# Mutations in an antibody Fv directed at a bacterial NIPSNAP family protein

Target sequence: MIYEMRTYDVKPGLLAAYLKLFNDVGMPERKPYNNLVGFWFTEFGPLNQVIHIWKWDSLDQRTLLRAELMQNPKWTNNFLPLAMPMLNKMTSVILNPAQFSPLQ

Starting Fv: VH: QVQLQESGPGLVAPSQSLSITCTVSGFSLRYRVVNWVRQPPGKGLEWLGMILVFDDTDYNSALKSRLSISKDNSKSQVFLKMNSLHTDDTARYYCARDKKGGLAYWGQGTTVTVSS VL: DIVLTQSPASLSASVGETVTITCRASGNAKNFVAWYQQKQGKSPQLLVYYANKLADGVPSRFSGSGSGTQYSLKINSLQPDDFGSYYCQHDESYTFTFGGGTKLEIK

In silico complex, binder last:
């Protein structure tokens, strides 16, 4: 199992709207993958950030499933056009679990 | 190249259990969801449930208490089990795979008759 | 849950005619509507997804339209192979519901 941690800087004032949009429109289209580990937002330190972690069997699985997601009109027409303007910056890192991690 | 094929028992007695196997090829169950749909004779289509990429399941709420879906990724097989059969469960049973928001690939279906 | 009401329940038409089948949703379906063709004794085949996008390999004489609560499938210049049953389907978070179907018969 590998993990992908995504960190997005949300424009000030849009955090609640972004979370609602992701919940109402984005998450339903991610349902078939059922691979969300957690979705958090910051209250201290860097403000207006969301941090979300997704599990994958491999990078090949990630590549194929994200390509399918990008061909889904509910994602590309109903989610992305509303979500992307709310964001200032997006980062993604791939993580390997340490041997002692409860998530393997 | 994407293919799905159902294999089931044909005739089953009431109160018994139904087991159907969907064998897939041309894609991996590690990357794709499989759905189950049934169609009673002369009637419309009814979605039964699906098995997700990471083995969780989602069921038609009306049938959830009697349904179990599982899979074996290495054998490319998805399994449907339905308990406590009634004659109303007589139908053609399909497995199907979605693409772009529709059920784009269907098996041929297998007919199950529930009768004494 | 969104309930789909198809009309008409049956329809007779001749080869070469143009027909329209409608699907009314009990609430805003957000264009999450698909259309299927099922020939006698065969599996359903996807025709249209996302209200108006043609599935791969579907002839352009099929078209989908609509928004909100009203959706339609149009078949231009009917061919002999087009006779069978047609179903609309709503997809909400990969929970699928089907309309009652429309049987299209040769006149």
């Amino acid at each position: 199992m590998i993990y992908e941690m995504r960190t997005y800087d949300v424009k000030p004032g849009l955090l609640a709207a972004y979370l609602k949009l992701f919940n109402d429109v984005g998450m339903p289209e991610r349902k078939p993958y059922n691979n969300l580990v957690g979705f958090w937002f910051t209250e201290f330190g860097p403000l207006n950030q969301v941090i979300h972690i997704w599990k994958w069997d491999s990078l090949d699985q990630r590549t194929l499933l994200r390509a399918e997601l990008m061909q889904n009109p509910k994602w590309t027409n109903n989610f992305l056009p509303l979500a992307m303007p709310m964001l200032n910056k997006m980062t993604s890192v791939i993580l390997n679990p340490a041997q002692f991690s409860p998530l393997q | 190249q994407v293919q799905l094929q159902e294999s089931g028992p044909g005739l089953v007695a009431p109160s018994q259990s139904l087991s159907i196997t969907c064998t897939v090829s041309g894609f991996s169950l590690r990357y794709r969801v499989v759905n189950w749909v049934r169609q009673p004779p002369g009637k419309g289509l009814e979605w039964l449930g699906m098995i997700l990429v990471f083995d969780d399941t989602d069921y038609n709420s009306a049938l959830k208490s009697r349904l179990s879906i599982s899979k074996d990724n290495s054998k490319s097989q998805v399994f449907l089990k339905m308990n406590s059969l009634h004659t109303d469960d007589t139908a053609r049973y399909y497995c199907a795979r979605d693409k772009k928001g529709g059920l784009a690939y269907w098996g041929q279906g297998t007919t199950v008759t529930v009768s004494s | 849950d969104i309930v789909l009401t198809q009309s008409p329940a049956s329809l007779s038409a001749s080869v070469g005619e143009t027909v329209t089948i409608t699907c009314r949703a009990s609430g805003n379906a957000k264009n999450f509507v698909a259309w299927y063709q099922q020939k006698q004794g065969k599996s359903p085949q996807l025709l249209v997804y996302y209200a108006n996008k043609l599935a791969d390999g579907v002839p352009s004489r099929f078209s989908g339209s609509g928004s909100g609560t009203q959706y339609s499938l149009k078949i231009n210049s009917l061919q002999p192979d087009d006779f069978g049953s047609y179903y609309c389907q709503h997809d909400e978070s990969y929970t699928f519901t089907f309309g009652g179907g429309t049987k299209l018969e040769i006149k």

All structures and binding effects described here were predicted, and none was measured.

## CDR-H1 and the light-chain loops

The first variant combined H:Tyr31Asp, L:Phe32Tyr and L:Ser93Asn (H: and L: mark the sequentially numbered antibody chains; target residues have no prefix). H:Tyr31 had rested against Gln61 and Leu64, L:Phe32 against Lys74 and Asn78, and the L:Ser93 backbone had hydrogen-bonded to Lys31. The variant was predicted to bind better and became the reference, the design used for further mutations and comparisons. H:Asp31 hydrogen-bonded to Gln61, L:Tyr32 kept the ring's contacts, and L:Asn93 reached Pro28. The new bond may have helped, although no mutation was isolated.

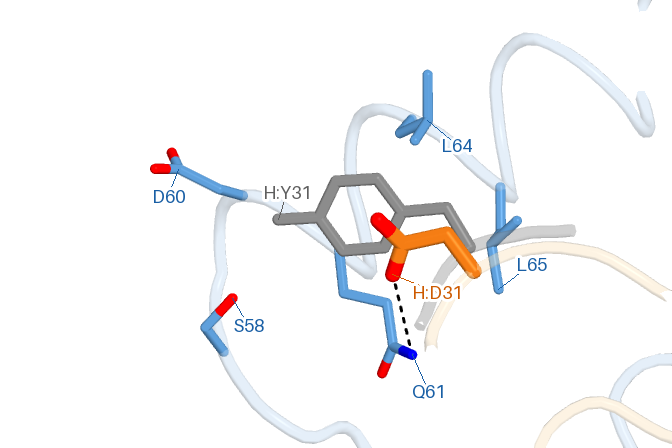
H:Tyr31Asp near Gln61 and Leu64, with the old side chain gray, the new one orange and target residues blue. The close-ups each come from a single predicted structure, whose polar contacts are dashed; the discussion ignores those that don't recur across predictions.

Next came L:Tyr32His, L:Tyr49Trp, L:Tyr50Arg and L:Asp91Thr. The tyrosines had covered Pro73, Lys74, Asn77 and Asn78, while L:Asp91 formed a salt bridge with Lys74. The predicted effect was strongly negative. The complex could not be modelled reliably, so new contacts were unknown, but exchanging an acid for a base near Lys74 was plausibly unfavorable.

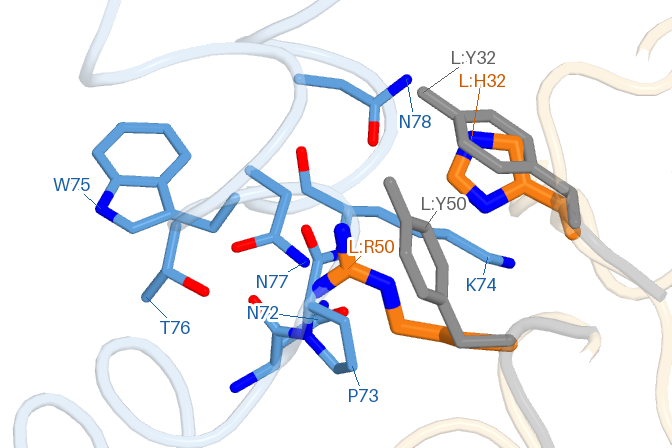
L:Tyr50Arg and L:Tyr32His, overlaid on the reference pose beside Pro73, Lys74 and Asn78.

## CDR-H3 and the residues around Pro32

H:Gly102Glu altered a CDR-H3 residue with no consistent target contact. It was expected to enhance affinity and was carried forward. The glutamate formed a salt bridge with Lys74, suggesting that this lysine could use an acidic partner besides L:Asp91.

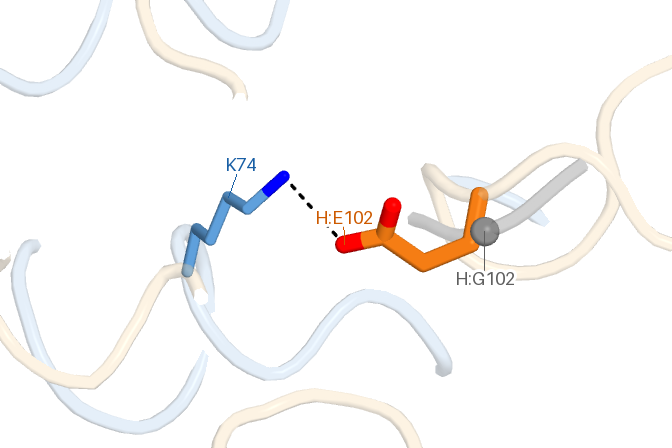
H:Gly102Glu beside Lys74.

The following variant carried H:Met50Trp, H:Val53Met, H:Phe54Tyr and L:Tyr50Met. H:Met50 had touched Lys31, H:Val53 had formed a backbone hydrogen bond with Pro32, H:Phe54 had lain against Met1, Asn34, Asn35 and Lys55 to Asp57, and L:Tyr50 had spanned Pro73 to Asn78. It was predicted to bind much worse. The Pro32 bond disappeared, L:Met50 missed Asn77 and Asn78, and H:Asp58 lost its salt bridge to Lys31. Larger CDR-H2 side chains may have displaced the loop.

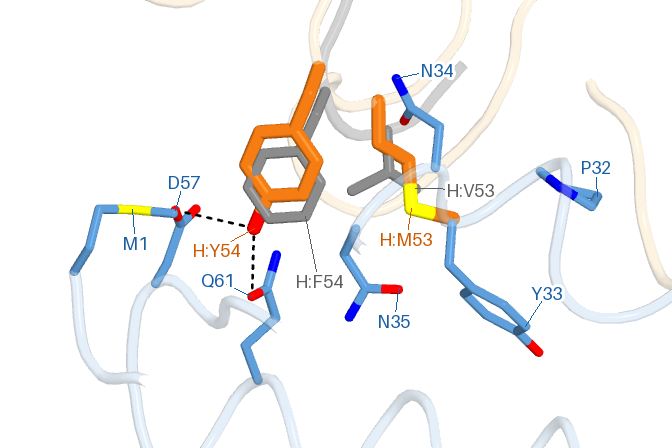
H:Phe54Tyr and H:Val53Met near Pro32, Tyr33, Asp57 and Gln61.

H:Phe54Tyr was then made alone, on the ring lying between Met1, Asn35 and Lys55. Predicted binding was essentially unchanged, and phenylalanine stayed. The tyrosine hydrogen-bonded to Asp57 and Gln61 but left Trp56; the new bonds perhaps only repaid the cost of taking its hydroxyl out of water. The preceding loss therefore probably involved the other mutations.

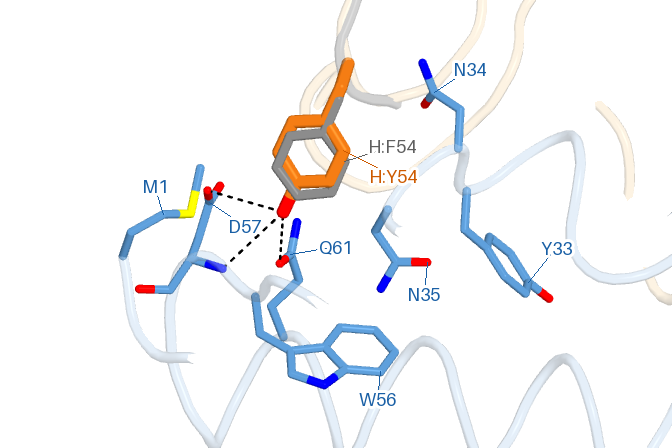
H:Phe54Tyr near Asn34, Trp56, Asp57 and Gln61.

H:Arg30Lys, H:Asp56Phe, H:Lys100Asn and H:Gly101Glu were introduced together. H:Arg30 had bonded through its backbone to Gln61, H:Asp56 had hydrogen-bonded to Asn34, H:Lys100 had met Glu68 and Gln71, and H:Gly101 had grazed Asn72 and Lys74. A large reduction in affinity was expected. H:Lys30 kept its bond, but H:Phe56 merely touched Asn34 and H:Asn100 shifted to Asn72. H:Glu101 paired with Lys74 while approaching Glu29, where repulsion may have outweighed the attraction.

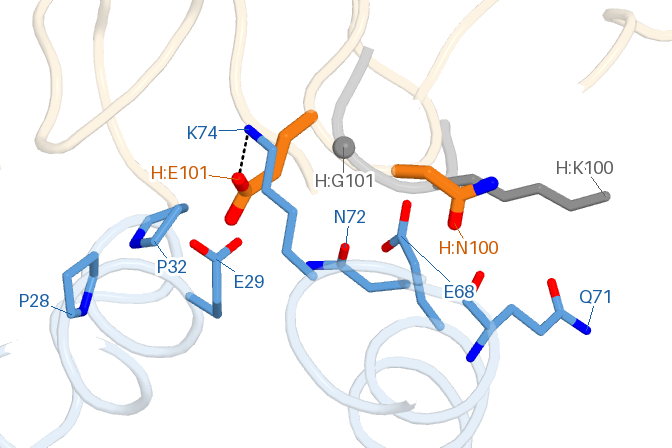
H:Lys100Asn and H:Gly101Glu among Glu29, Glu68, Asn72 and Lys74.

H:Val33Ala shortened a CDR-H1 side chain resting on Pro32. Its predicted effect was positive, and it joined the reference. Alanine retained the contact and H:Met50 now also reached Pro32, as though the smaller residue let the proline settle more closely into the antibody.

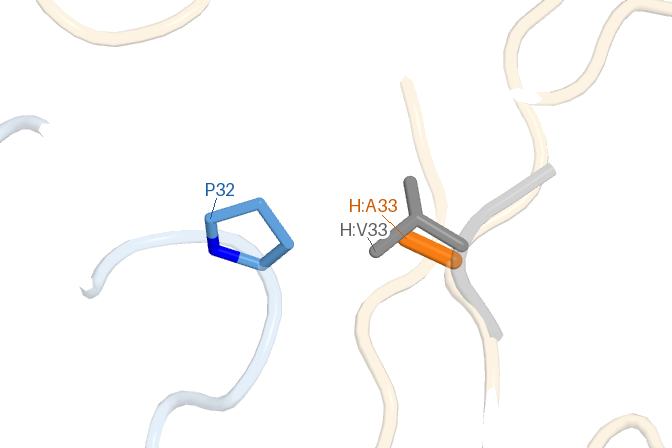
H:Val33Ala beside Pro32.

## Contacts with Glu68, Asn78 and Asn34

Another variant comprised H:Arg32Ile, H:Gly101Leu, L:Tyr49Val and L:Asn93Gln. H:Arg32 had touched Leu64 and paired with Glu68, H:Gly101 had sat near Lys74, framework residue L:Tyr49 had met Pro73, and L:Asn93 had engaged Pro28 and Lys31. The predicted effect was markedly negative. None of the aliphatic replacements held a stable target contact, and L:Gln93 retained only Pro28. Losing both the salt bridge and the ring against Pro73 was a likely cause.

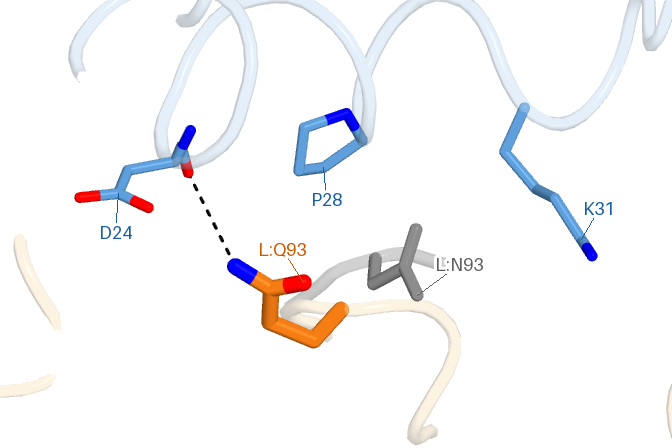
L:Asn93Gln near Asp24, Pro28 and Lys31.

H:Arg30Ser, H:Asp56Gly, L:Tyr32His and L:Thr95Ile changed residues that had contacted Gln61, Asn34, Lys74 with Asn78, and, faintly, Lys31, respectively. The variant was predicted to bind about as well as the reference, which was retained. H:Ser30 preserved the backbone bond, and L:His32 touched Lys74 and hydrogen-bonded to Asn78. H:Gly56 gave up the Asn34 bond, but a new one from the H:Asp55 backbone may have compensated.

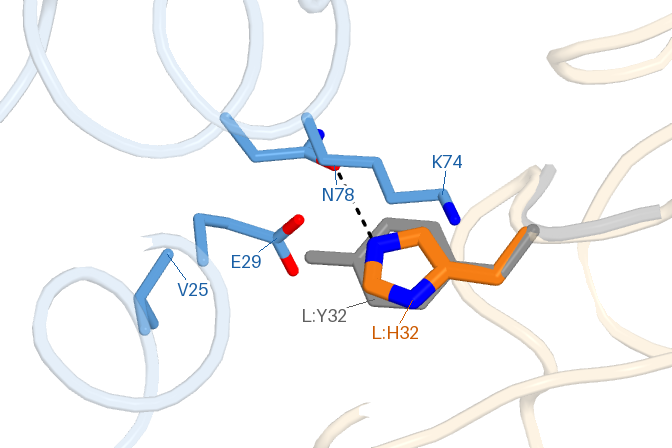
L:Tyr32His near Glu29, Lys74 and Asn78.

H:Leu52Tyr, L:Tyr49Trp and L:Tyr50Thr followed. The leucine had lain against Pro32 and Asn34, both tyrosines against Pro73, and L:Tyr50 also along Lys74, Asn77 and Asn78. Much worse binding was predicted. L:Trp49 still met Pro73, but L:Thr50 reached only Lys74. H:Tyr52 extended to Lys31 while H:Met50 left Pro32, so crowding may have compounded the loss of light-chain contact.

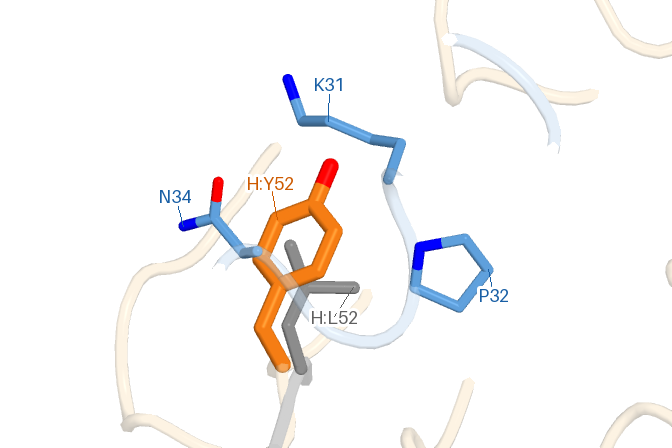
H:Leu52Tyr beside Lys31, Pro32 and Asn34.

H:Ser28Pro affected a CDR-H1 residue without a lasting target contact. The predicted effect was neutral, and the mutation was set aside. Proline also stayed clear of the target, and the loop apparently tolerated its restricted backbone.

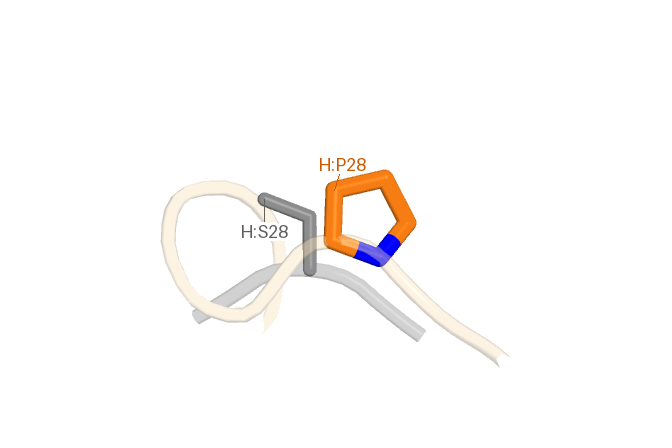
H:Ser28Pro, with no target residue close enough to be drawn.

## CDR-H2 and CDR-L3

H:Leu52Ala, H:Phe54Arg, H:Asp56Gly and L:Asn93Ala were then combined. The heavy-chain residues had surrounded Asn34, with H:Leu52 also on Pro32 and H:Phe54 extending to Asp57; L:Asn93 had met Pro28 and Lys31. Little change in affinity was expected, and the reference stood. H:Ala52 kept the leucine's partners, while H:Arg54 gained a salt bridge with Asp57 and a backbone bond with Tyr33. These gains may have balanced the hydrogen bonds lost at H:Gly56 and L:Ala93.

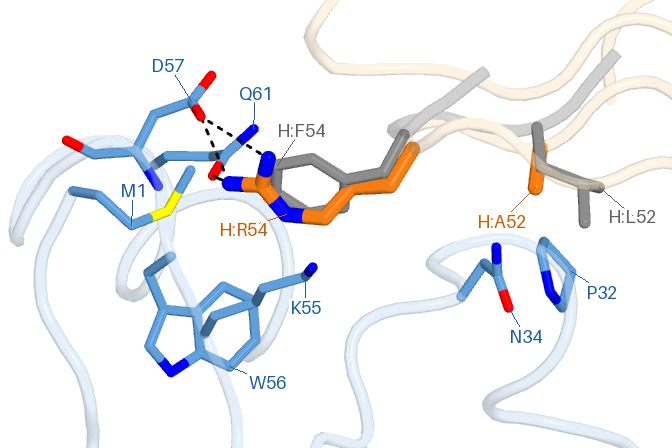
H:Phe54Arg and H:Leu52Ala near Pro32, Asn34 and Asp57.

The same CDR-H2 residues around Pro32, Asn34 and Asp57 next received H:Leu52Phe, H:Phe54Tyr and H:Asp56Thr. This variant was predicted to bind far worse. H:Thr56 maintained the Asn34 bond, but H:Phe52 extended to Lys31 and H:Tyr54 lost Met1 and Asn34. Since H:Phe54Tyr alone had been neutral, the ring at H:52 may have pushed the loop out of place, though threonine could have contributed.

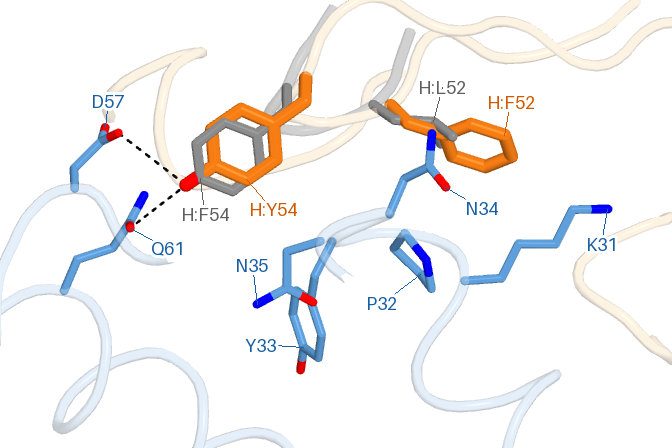
H:Phe54Tyr and H:Leu52Phe near Lys31, Pro32, Asn34 and Asp57.

H:Asp56Val, L:Tyr32Ile and L:Tyr94Asp replaced a hydrogen-bond partner of Asn34, a ring against Lys74 and Asn78, and a ring against Glu29, Lys31 and Pro32. They were expected to reduce affinity substantially. H:Val56 touched Asn34 without bonding, and L:Ile32 lost Asn78. L:Asp94 formed a salt bridge with Lys31 but left Glu29 and Pro32, and that bridge apparently could not make up for the lost contacts.

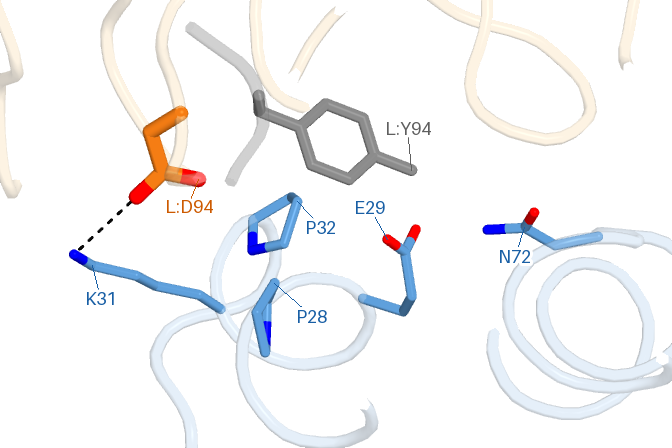
L:Tyr94Asp near Glu29, Lys31 and Pro32.

A further variant contained H:Asp55Asn, H:Asp56Gln, H:Lys99Arg and L:Tyr94Arg. H:Asp55 had brushed Asn34, H:Asp56 had bonded to it, H:Lys99 had skirted Glu68, and L:Tyr94 had covered Glu29, Lys31 and Pro32. Predicted affinity hardly moved, and none was adopted. H:Gln56 kept the bond, H:Arg99 paired with Glu68, and L:Arg94 paired with Glu29 while still touching Pro32. The proximity of L:Arg94 to the like-charged Lys74 may have offset these gains.

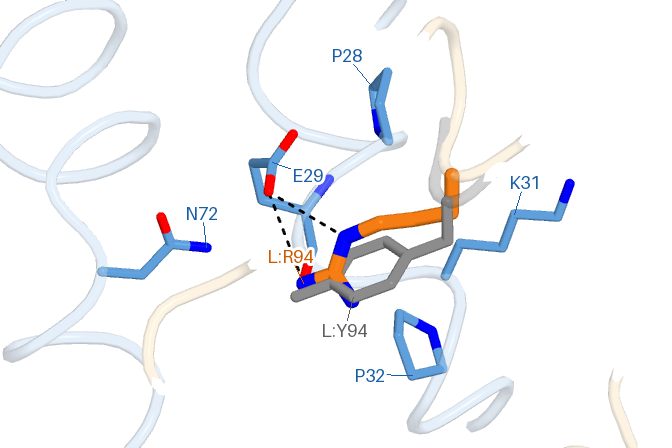
L:Tyr94Arg near Glu29, Pro32 and Asn72.

## The Pro32 and Asn78 surfaces

H:Ser28Pro, H:Leu52Ala, H:Asp98Asn and L:Thr95Ile were made together. Only H:Leu52, against Pro32 and Asn34, had made appreciable contact. The predicted effect was positive, and this variant became the reference. H:Ala52 kept Pro32, H:Val53 reached Leu65, and H:Phe54 gained a backbone bond with Tyr33, although H:Asp56 lost its Asn34 bond. Alanine may have let the loop sit closer, and H:Asn98 removed a negative charge near Glu68. Neither could be credited alone, particularly as H:Ala52 had also appeared in a neutral variant.

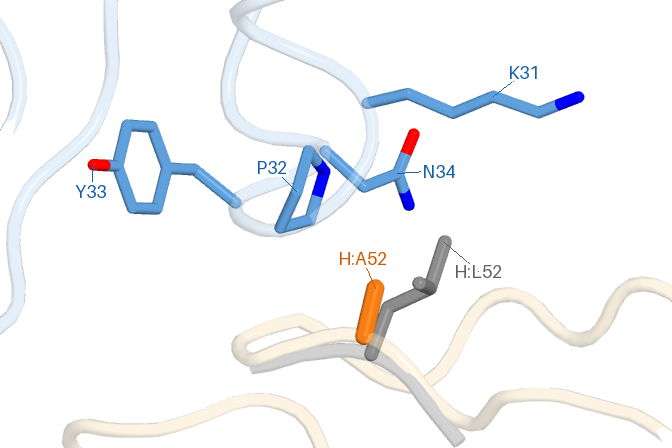
H:Leu52Ala near Lys31, Pro32, Tyr33 and Asn34.

L:Tyr50Phe removed the hydroxyl from a residue that contacted Pro73, Lys74 and Asn77 and hydrogen-bonded to Asn78. The variant was predicted to bind similarly, and tyrosine was kept. Phenylalanine preserved the packing while L:Tyr32 bonded to Asn78 instead, suggesting that the ring mattered more than its hydroxyl.

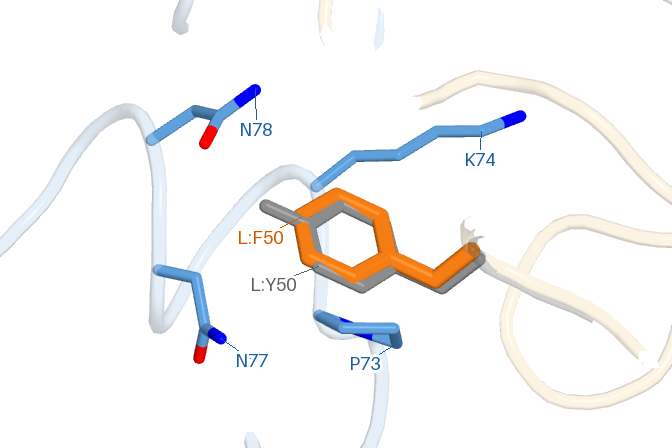
L:Tyr50Phe beside Pro73, Lys74, Asn77 and Asn78.

## What the predictions favored

The best design carried H:Ser28Pro, H:Tyr31Asp, H:Val33Ala, H:Leu52Ala, H:Asp98Asn, H:Gly102Glu, L:Phe32Tyr, L:Ser93Asn and L:Thr95Ile. It was predicted to bind far better than the starting Fv, with a confidently modelled interface.

Final Fv: VH: QVQLQESGPGLVAPSQSLSITCTVSGFPLRDRAVNWVRQPPGKGLEWLGMIAVFDDTDYNSALKSRLSISKDNSKSQVFLKMNSLHTDDTARYYCARNKKGELAYWGQGTTVTVSS VL: DIVLTQSPASLSASVGETVTITCRASGNAKNYVAWYQQKQGKSPQLLVYYANKLADGVPSRFSGSGSGTQYSLKINSLQPDDFGSYYCQHDENYIFTFGGGTKLEIK

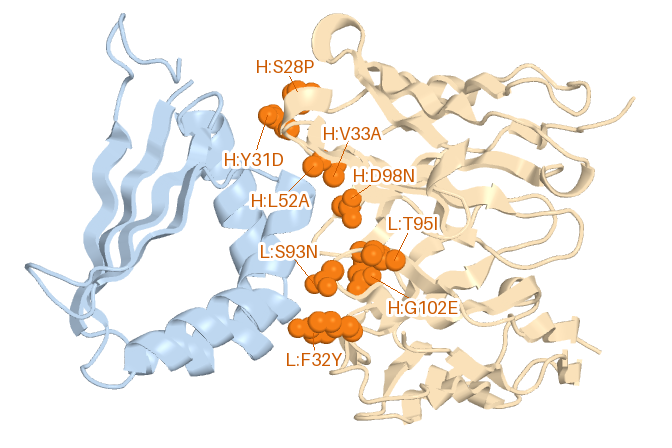
The final complex, with the target pale blue, the antibody pale orange and side chains differing from the start as orange spheres.

The clearest predicted preferences, each supported by a single mutation, were an acid at H:102 for Lys74 and a small residue at H:33 against Pro32. Alanine also suited H:52, with H:53 and H:54 bonding to the target backbone at Pro32 to Asn34. Phenylalanine, tyrosine and, in combination, arginine were accommodated at H:54.

The predictions also favored keeping rings at L:32, L:49 and L:50 against the Pro73 to Asn78 surface, and a long side chain at L:94 reaching Glu29 and Pro32. H:Asp31 supplied a hydrogen bond to Gln61, while H:Arg32, H:Asp58 and L:Asp91 complemented the charges of Glu68, Lys31 and Lys74.

Changes to avoid, on the weaker evidence of combined mutations, were aromatic residues at H:52, hydrophobic or branched residues at H:56, large side chains at H:101, and loss of the ring at L:50. Added hydrogen bonds or salt bridges did not reliably enhance predicted affinity when packing was lost or a like charge lay nearby.